# Shaping a nanobody against LptC

A cysteine sits in a loop beside a patch of strands on the target, the LPS export ABC transporter periplasmic protein LptC from Flavobacterium. A nanobody was modelled against this site, and each mutant was compared with the best design so far, the current lead. All structures and changes in binding were computed, and none was measured.

Target: MKKLFLLILIGTSFGAYCQKKKPAAKTSAAKTVLTKSGDLSAELSERKDNYRFYVITGKDTLTAKTISKQNGAPTNVKITPFNGGTAKLQAISWVEKKTVGDAKSKLENISETHTEVWDAATKTRVYENVQMVNNISEVVWLDPNKTASKTVEKIKRDGCECSINPDGDIVLKNKTQESRLKYDPVTQKFVPRK

Starting nanobody: QVQLQESGGGLVQAGGSLRLSCTASGRTYYVKSMGWFRQAPGKEREFVATVSLSLGSTDYADSVKGRFTISRDNAKNTVYLQMNSLKPEDTAVYYCAANSSSLVDFAAAYAYWGQGTQVTVSS

Here is the predicted structure of the unmutated complex.
Amino acid sequence: MKKLFLLILIGTSFGAYCQKKKPAAKTSAAKTVLTKSGDLSAELSERKDNYRFYVITGKDTLTAKTISKQNGAPTNVKITPFNGGTAKLQAISWVEKKTVGDAKSKLENISETHTEVWDAATKTRVYENVQMVNNISEVVWLDPNKTASKTVEKIKRDGCECSINPDGDIVLKNKTQESRLKYDPVTQKFVPRK
Amino acid sequence: QVQLQESGGGLVQAGGSLRLSCTASGRTYYVKSMGWFRQAPGKEREFVATVSLSLGSTDYADSVKGRFTISRDNAKNTVYLQMNSLKPEDTAVYYCAANSSSLVDFAAAYAYWGQGTQVTVSS
Repeated sequence: MKKLFLLILIGTSFGAYCQKKKPAAKTSAAKTVLTKSGDLSAELSERKDNYRFYVITGKDTLTAKTISKQNGAPTNVKITPFNGGTAKLQAISWVEKKTVGDAKSKLENISETHTEVWDAATKTRVYENVQMVNNISEVVWLDPNKTASKTVEKIKRDGCECSINPDGDIVLKNKTQESRLKYDPVTQKFVPRK
Repeated sequence: QVQLQESGGGLVQAGGSLRLSCTASGRTYYVKSMGWFRQAPGKEREFVATVSLSLGSTDYADSVKGRFTISRDNAKNTVYLQMNSLKPEDTAVYYCAANSSSLVDFAAAYAYWGQGTQVTVSS
């Protein structure tokens, strides 16, 4: 239990830049419950310079991540129970949005759809996926002296679209492939369905 | 964009050991797993090992199980492949790969690739 809690705090980012100092400040903003299903809740805490997004079961924090206030709070937060064979699973999904660059040269509006799957009995994360959709607006010069330009709009997708079928399989799609994964409750892994 | 930089390849005698490393840079927030593939001359690229960066779970090709160990150092955005008891058939270019999903034993799931590092095992 305490190892899991510590691991969750460390696993919020590369570089493990955890705050060691206990805050002595007056109350941080209260946690807001974004959604609940079964034993799991998705919660958001506003901090001085960022948001902390949590997945919580009872008193245990299963995962936590830091989100810049410049990007806003996560949206479209859902917890969806489903069965992977005999295992009771819960899918947690949410969207993060960010804007990069500037309109005078290249502007990127990035939408990230995050999916995590948790095994309810073991309280462990057994799957995760991120799909990025990038709406790009770019100024392209028509001549080498930059006297004429046009704005080109395009959409780039990175990673796979992740969906959960009614039978409990995960379907991953990109431009060229679709893959179907089944849950093996013995190994606690999603594996390719042949 | 994510950039992957491999190191640690080289020439080693059979029975020897090498340790490969791969460091991710750029938009690494999206990287959920990293792994290794290899390609010998005239052969298809094959899966070697993978690790989920947040979950810590690992998977290995049967041909390397018990000899190779993949590990991670999240503080350095780096994964390692410790290769022990090397055999001439382990000779290949080893590629680091990364993806935004925690399932990882097929190449099409991997969006980001390193340039490769040569491993040569002499008999």

Numbering runs sequentially along each chain, not by an antibody scheme. All mutations are in the nanobody, and target residues are marked as such.

## 1. T28S/Y30K/S101H

The predicted effect of T28S/Y30K/S101H was strongly negative, and no reliable pose emerged. In CDR1, Thr28 had made no steady contact, while Tyr30 had hydrogen-bonded to target Glu112 and rested against it and target Met132. Ser101 in CDR3 had only grazed the target. No single mutation could be blamed.

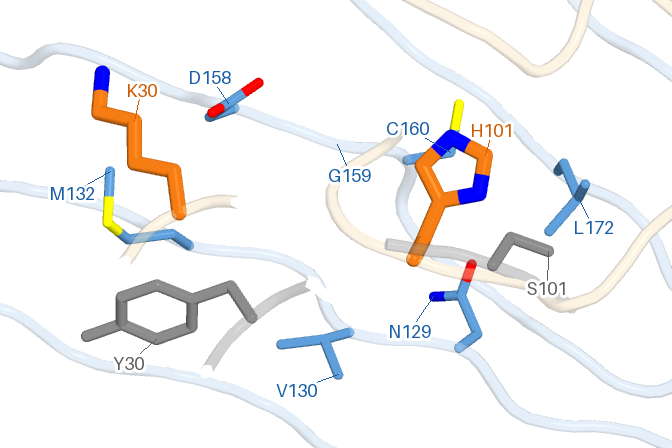
S101H and Y30K with target Asn129, Met132 and Cys160, showing old side chains in gray, new ones in orange and target residues in blue. The close-ups each come from a single predicted structure, whose polar contacts are dashed; the text goes by what most predictions agree on, which may be fewer bonds.

## 2. D105T

D105T gave a better predicted binder and became the current lead. This CDR3 position brushed target Pro192 both before and after. Removing a charge beside a nonpolar ring may have helped, but the contacts did not explain the gain.

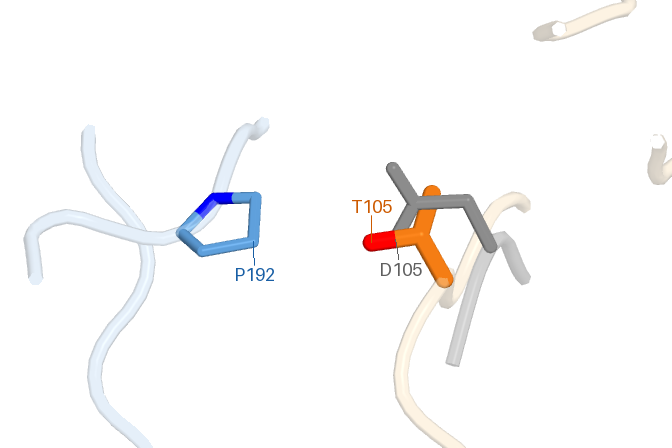
D105T beside target Pro192.

## 3. K32R

K32R in CDR1 was computed to be favorable and was carried forward. Arginine lay against target Glu128 and Val130, as lysine had, but the pose shifted. Leu55 gained contact with target Tyr127, Asp59 with target Pro192, and the Ser100 backbone bonded to target Asp158. Hydrogen bonds from Tyr30, Thr58 and Ser102 were lost. The broader cationic group may have favored this new seating.

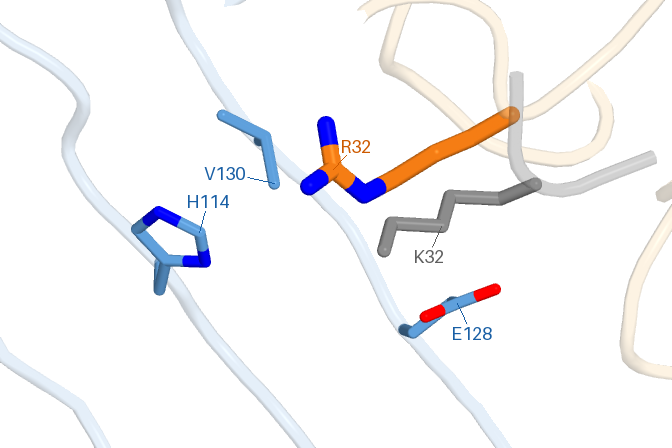
K32R with target His114, Glu128 and Val130.

## 4. Y29S

Y29S produced a much poorer predicted binder. The CDR1 tyrosine had only skimmed target Lys98, and serine made no steady contact. Ser102 and Tyr112 gained hydrogen bonds, but Ser100 lost its bonds to target Asp158 and Ser101 its bond to the target Cys160 backbone. The ring may have supported the loops indirectly.

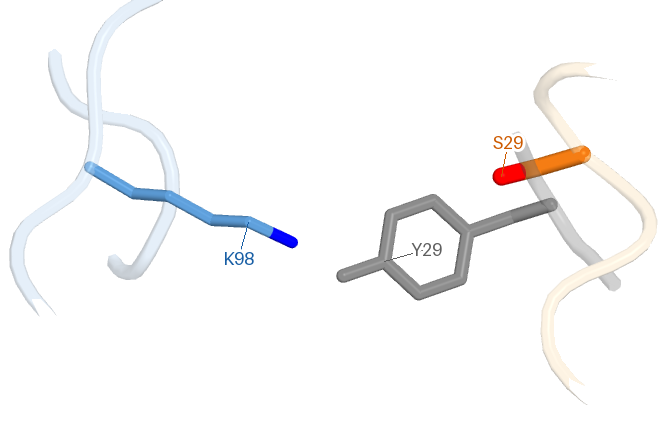
Y29S near target Lys98.

## 5. Y30V/D59F/S102M

For Y30V/D59F/S102M the predicted effect was positive, and all three joined the current lead. Position 30 stayed peripheral. In CDR2, Phe59 covered target Val191 and Pro192, where aspartate had reached only the proline. Met102 kept the backbone bond and packing with target Tyr127, and traded a hydrogen bond to the target Glu128 backbone for packing against that residue.

Leu103 also settled onto target Phe190 and Pro192, while Val104 and Ala109 lost contacts. Better nonpolar coverage was a plausible cause, though the credit could not be divided.

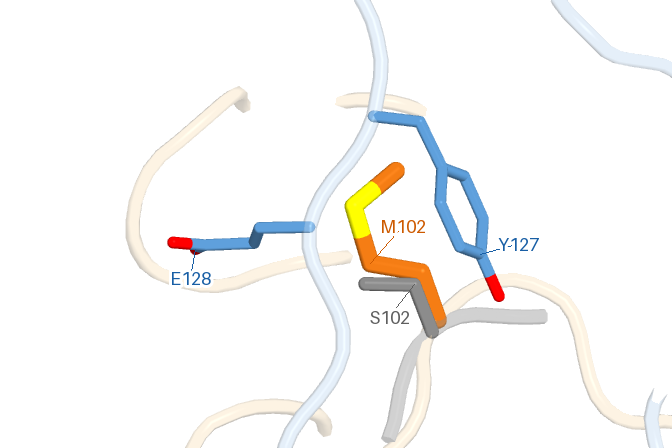
S102M against target Tyr127 and Glu128.

## 6. S100T

S100T was computed to be unfavorable. Ser100 in CDR3 had paired backbone to backbone with target Val130, bonded to the backbones of target Val130 and Gly159, and held target Asp158 through both its hydroxyl and its backbone. Threonine kept much of this but bonded only to the backbone of that aspartate. The salt bridge from framework Asp62 to target Lys194 also disappeared. The extra methyl probably disturbed a closely fitted network.

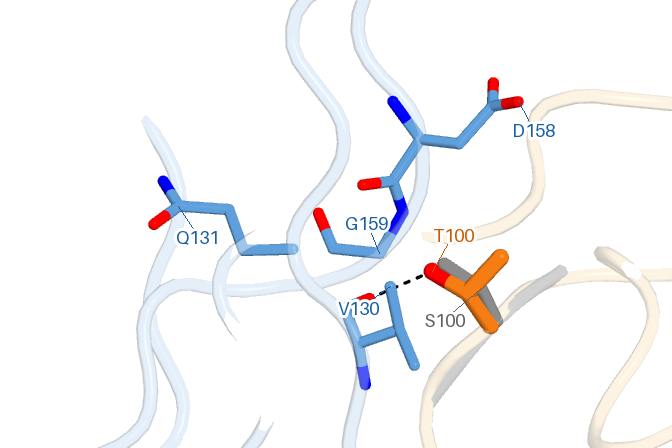
S100T among target Val130, Asp158 and Gly159.

## 7. M102L

M102L left predicted binding essentially unchanged, so methionine stayed. Leucine made the same backbone bond to target Tyr127 and lay against the same tyrosine and target Glu128. Either nonpolar shape seemed to suit this surface.

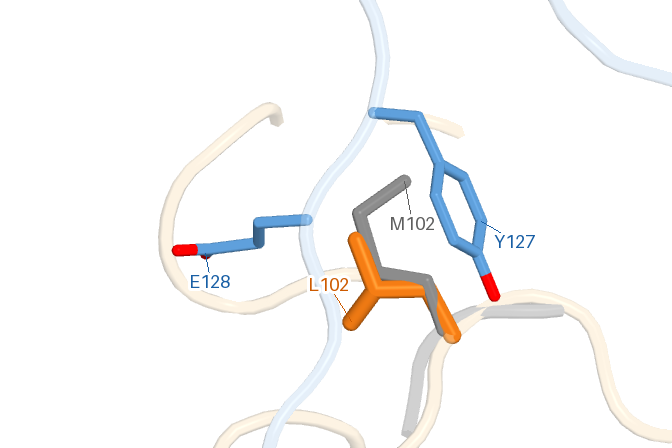
M102L against target Tyr127 and Glu128.

## 8. N99Y

With N99Y in CDR3, the predicted effect was sharply negative. Asparagine had scarcely reached target Asp158, whereas tyrosine bonded to the target Gly159 backbone and pressed against it and target Cys160. However, Ser100 lost its bonds to target Asp158, and the Asp62 salt bridge broke. The ring's new contacts apparently came at the expense of more valuable ones.

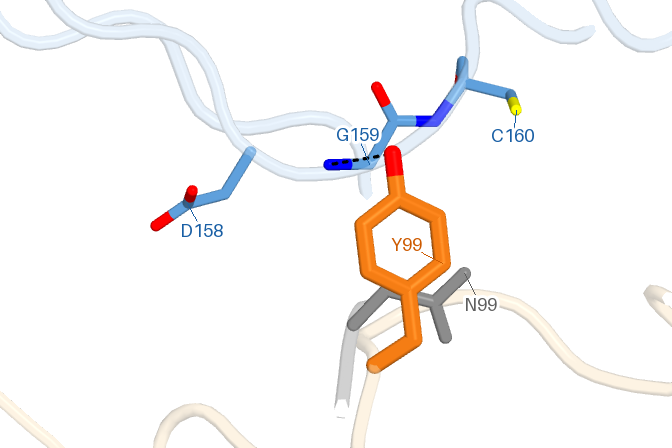
N99Y beside target Asp158, Gly159 and Cys160.

## 9. A98P

A98P was computed to be about neutral and was not kept. Both residues, at the base of CDR3, made only glancing contact with target Asp158. Tyr29, Val30 and Arg32 gained packing, while Ser100, Leu103 and Ala111 each lost an interaction, and these changes may have cancelled out.

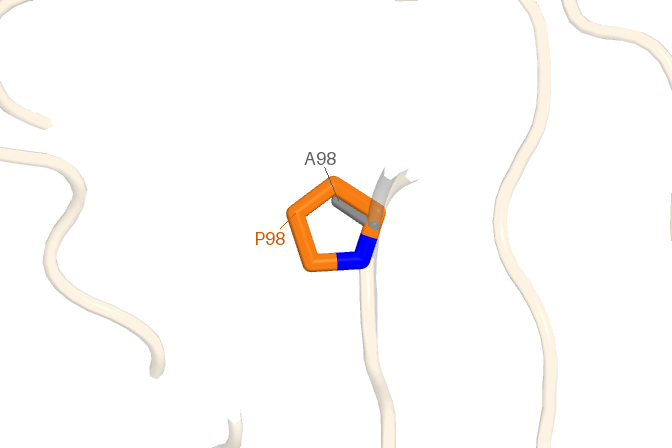
A98P, with no target residue close enough to be drawn.

## 10. S101T

A poorer predicted binder came from S101T. Threonine preserved serine's hydrogen bonds to target Asn129 and the target Cys160 backbone, and added packing against both residues and target Leu172. Leu103, however, lost contact with target Pro192. The methyl may have crowded a snug site and nudged the loop.

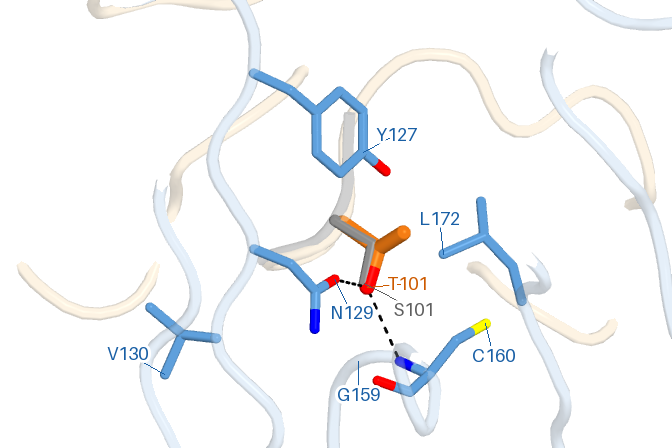
S101T among target Asn129, Cys160 and Leu172.

## 11. Y29F/S101D/F106W

Y29F/S101D/F106W was computed to be highly unfavorable, and the complex could not be modelled with confidence. The mutations removed a hydroxyl from the peripheral Tyr29, put a charge in place of the hydrogen-bonding Ser101, and enlarged Phe106, which had rested on target Gln177 and Ser179. This mutant alone could not separate their effects.

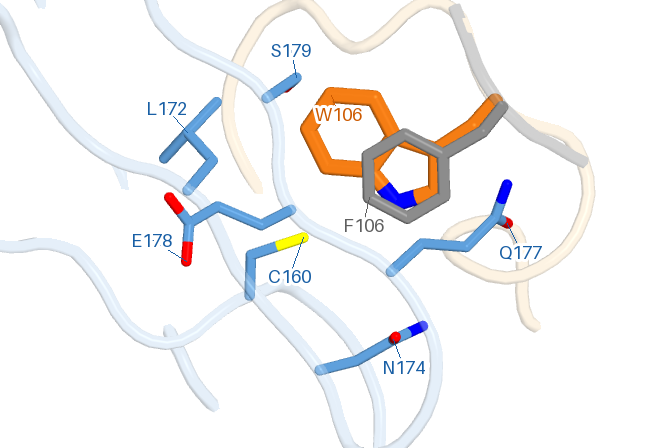
F106W laid onto the earlier design's pose, near target Gln177 and Ser179.

## 12. S54R/S100Y/A108R

S54R/S100Y/A108R was a far poorer predicted binder, and its pose shifted. In CDR2, Arg54 replaced a hydrogen bond to target Glu128 with salt bridges to it and target Glu116, but came close to the like charge of target Arg125. Tyr100 kept the backbone pairing with target Val130 and packed more widely, yet lost serine's other hydrogen bonds. Arg108 lacked alanine's backbone bond to target Asn174. The new salt bridges apparently could not offset the combined disruption.

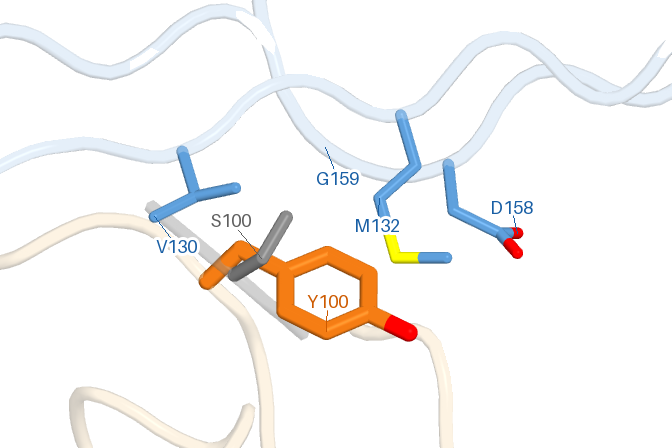
S100Y with target Val130, Met132, Asp158 and Gly159.

## 13. L103H/F106D/Y112I

The CDR3 mutant L103H/F106D/Y112I had a large negative predicted effect. Leu103 had nestled against target Leu181, Phe190 and Pro192, but histidine only grazed the last two. Asp106 gave up the ring's packing on target Gln177 and Ser179, and Ile112 lost tyrosine's faint contacts. The pose also moved. Replacing two well-packed nonpolar side chains with polar ones was a likely contributor.

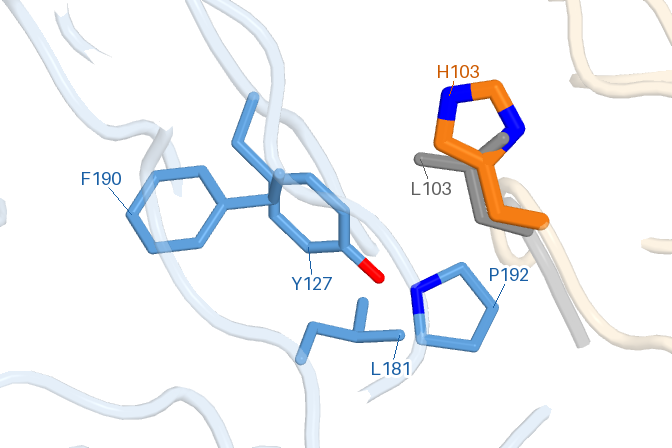
L103H with target Tyr127, Leu181, Phe190 and Pro192.

## 14. F59Q

F59Q was computed to be strongly unfavorable. Glutamine still touched target Pro192 but no longer covered target Val191. Leu103 also left that proline and the Asp62 salt bridge was lost, although CDR3 gained some contacts around target Asp158 to Cys160. This single mutation suggested that the nonpolar patch preferred a broad hydrophobic face to an amide.

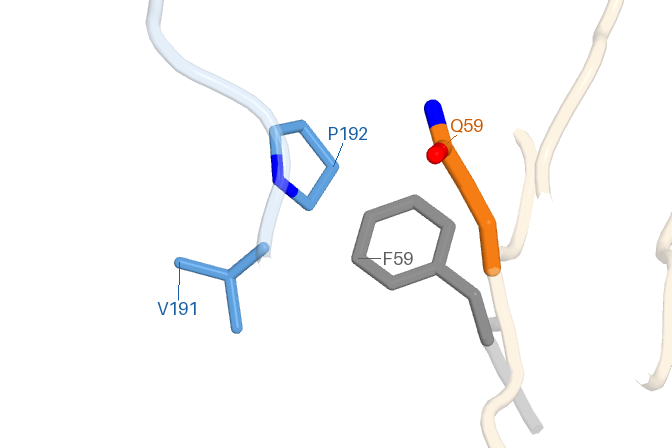
F59Q over target Val191 and Pro192.

## 15. S54Y/L103G/F106Y

S54Y/L103G/F106Y yielded a much poorer predicted binder. Tyr54 lost serine's hydrogen bond to target Glu128, and Gly103 had no side chain to fill the space by target Leu181, Phe190 and Pro192. Tyr106 packed much as phenylalanine had. The contacts pointed toward the first two mutations, without isolating either.

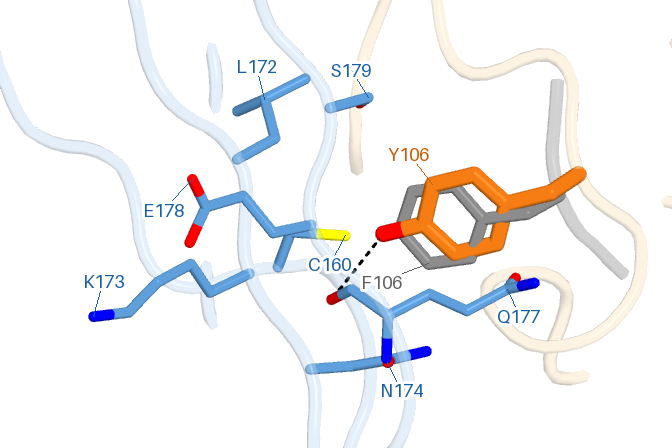
F106Y near target Asn174, Gln177 and Ser179.

## 16. S101D

On its own, S101D had a severely negative predicted effect and gave no dependable pose. Serine's hydroxyl could donate a hydrogen bond to the target Cys160 backbone, which a carboxylate cannot do, and a charge would be costly to bury there. This mutation could have sufficed to explain mutant 11, leaving Y29F and F106W unjudged.

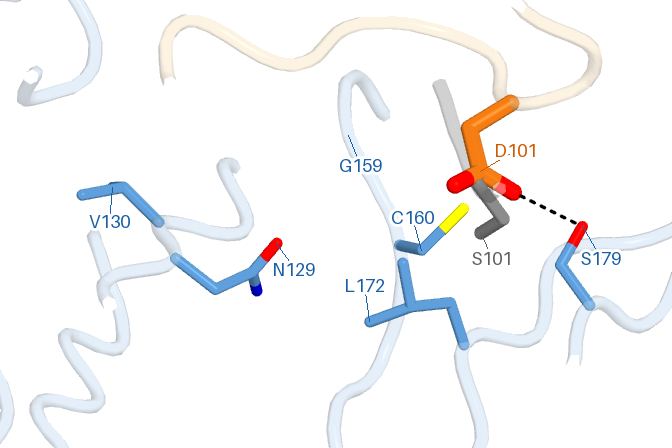
S101D among target Asn129, Gly159, Cys160 and Leu172.

## 17. R27A/F59V/L103Y

R27A/F59V/L103Y was computed to be very unfavorable. Ala27 in CDR1 lost the salt bridge to target Glu108, and Val59 reached target Pro192 but not Val191. Tyr103 kept contact with target Leu181 but lay against target Tyr127 in place of Phe190 and Pro192. Tyr29, Arg32 and Ser57 gained contacts, but these seemingly did not compensate.

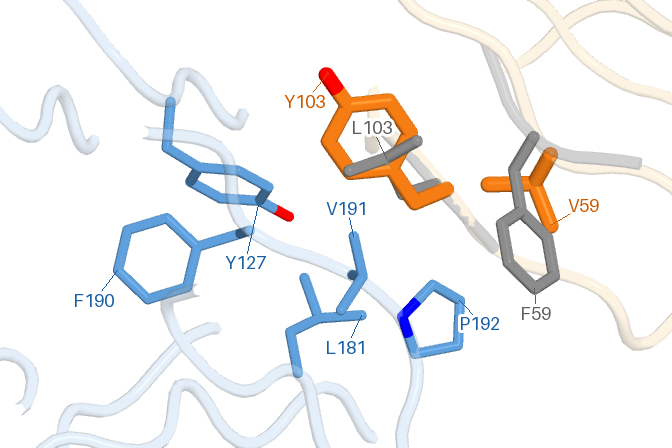
L103Y and F59V with target Tyr127, Leu181, Phe190, Val191 and Pro192.

## What the target wants

The best design overall was mutant 5, carrying Y30V/K32R/D59F/S102M/D105T. It was a far better predicted binder than the start, with a confidently modelled interface.

Final nanobody: QVQLQESGGGLVQAGGSLRLSCTASGRTYVVRSMGWFRQAPGKEREFVATVSLSLGSTFYADSVKGRFTISRDNAKNTVYLQMNSLKPEDTAVYYCAANSSMLVTFAAAYAYWGQGTQVTVSS

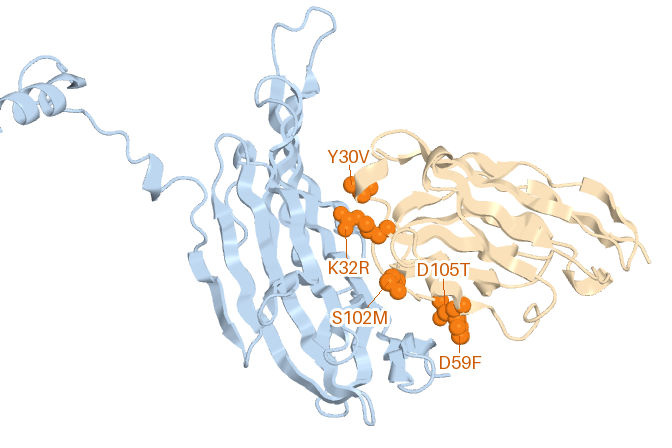
The final complex, with the target in pale blue, the binder in pale orange and side chains that differ from the start as orange spheres.

The predictions favored a small polar center in CDR3. Ser100 and Ser101 bonded to target Asn129, Val130 and the stretch from Asp158 to Cys160, and even threonine was unfavorable at either position. Beside them, methionine or leucine at 102 suited target Tyr127 and Glu128.

They also favored hydrophobic cover, with Phe59 on target Val191 and Pro192 and Leu103 on target Leu181, Phe190 and Pro192. Arginine was preferred to lysine at 32, threonine to aspartate at 105, and tyrosine to serine at 29. Arg27, Ser54 and Phe106 made contacts that seemed worth keeping, though these residues, like Leu103, were changed only in combinations.

The changes to avoid, by these predictions, were added bulk at 99 to 101, a negative charge at 101, and smaller or polar side chains over the patch around target Pro192.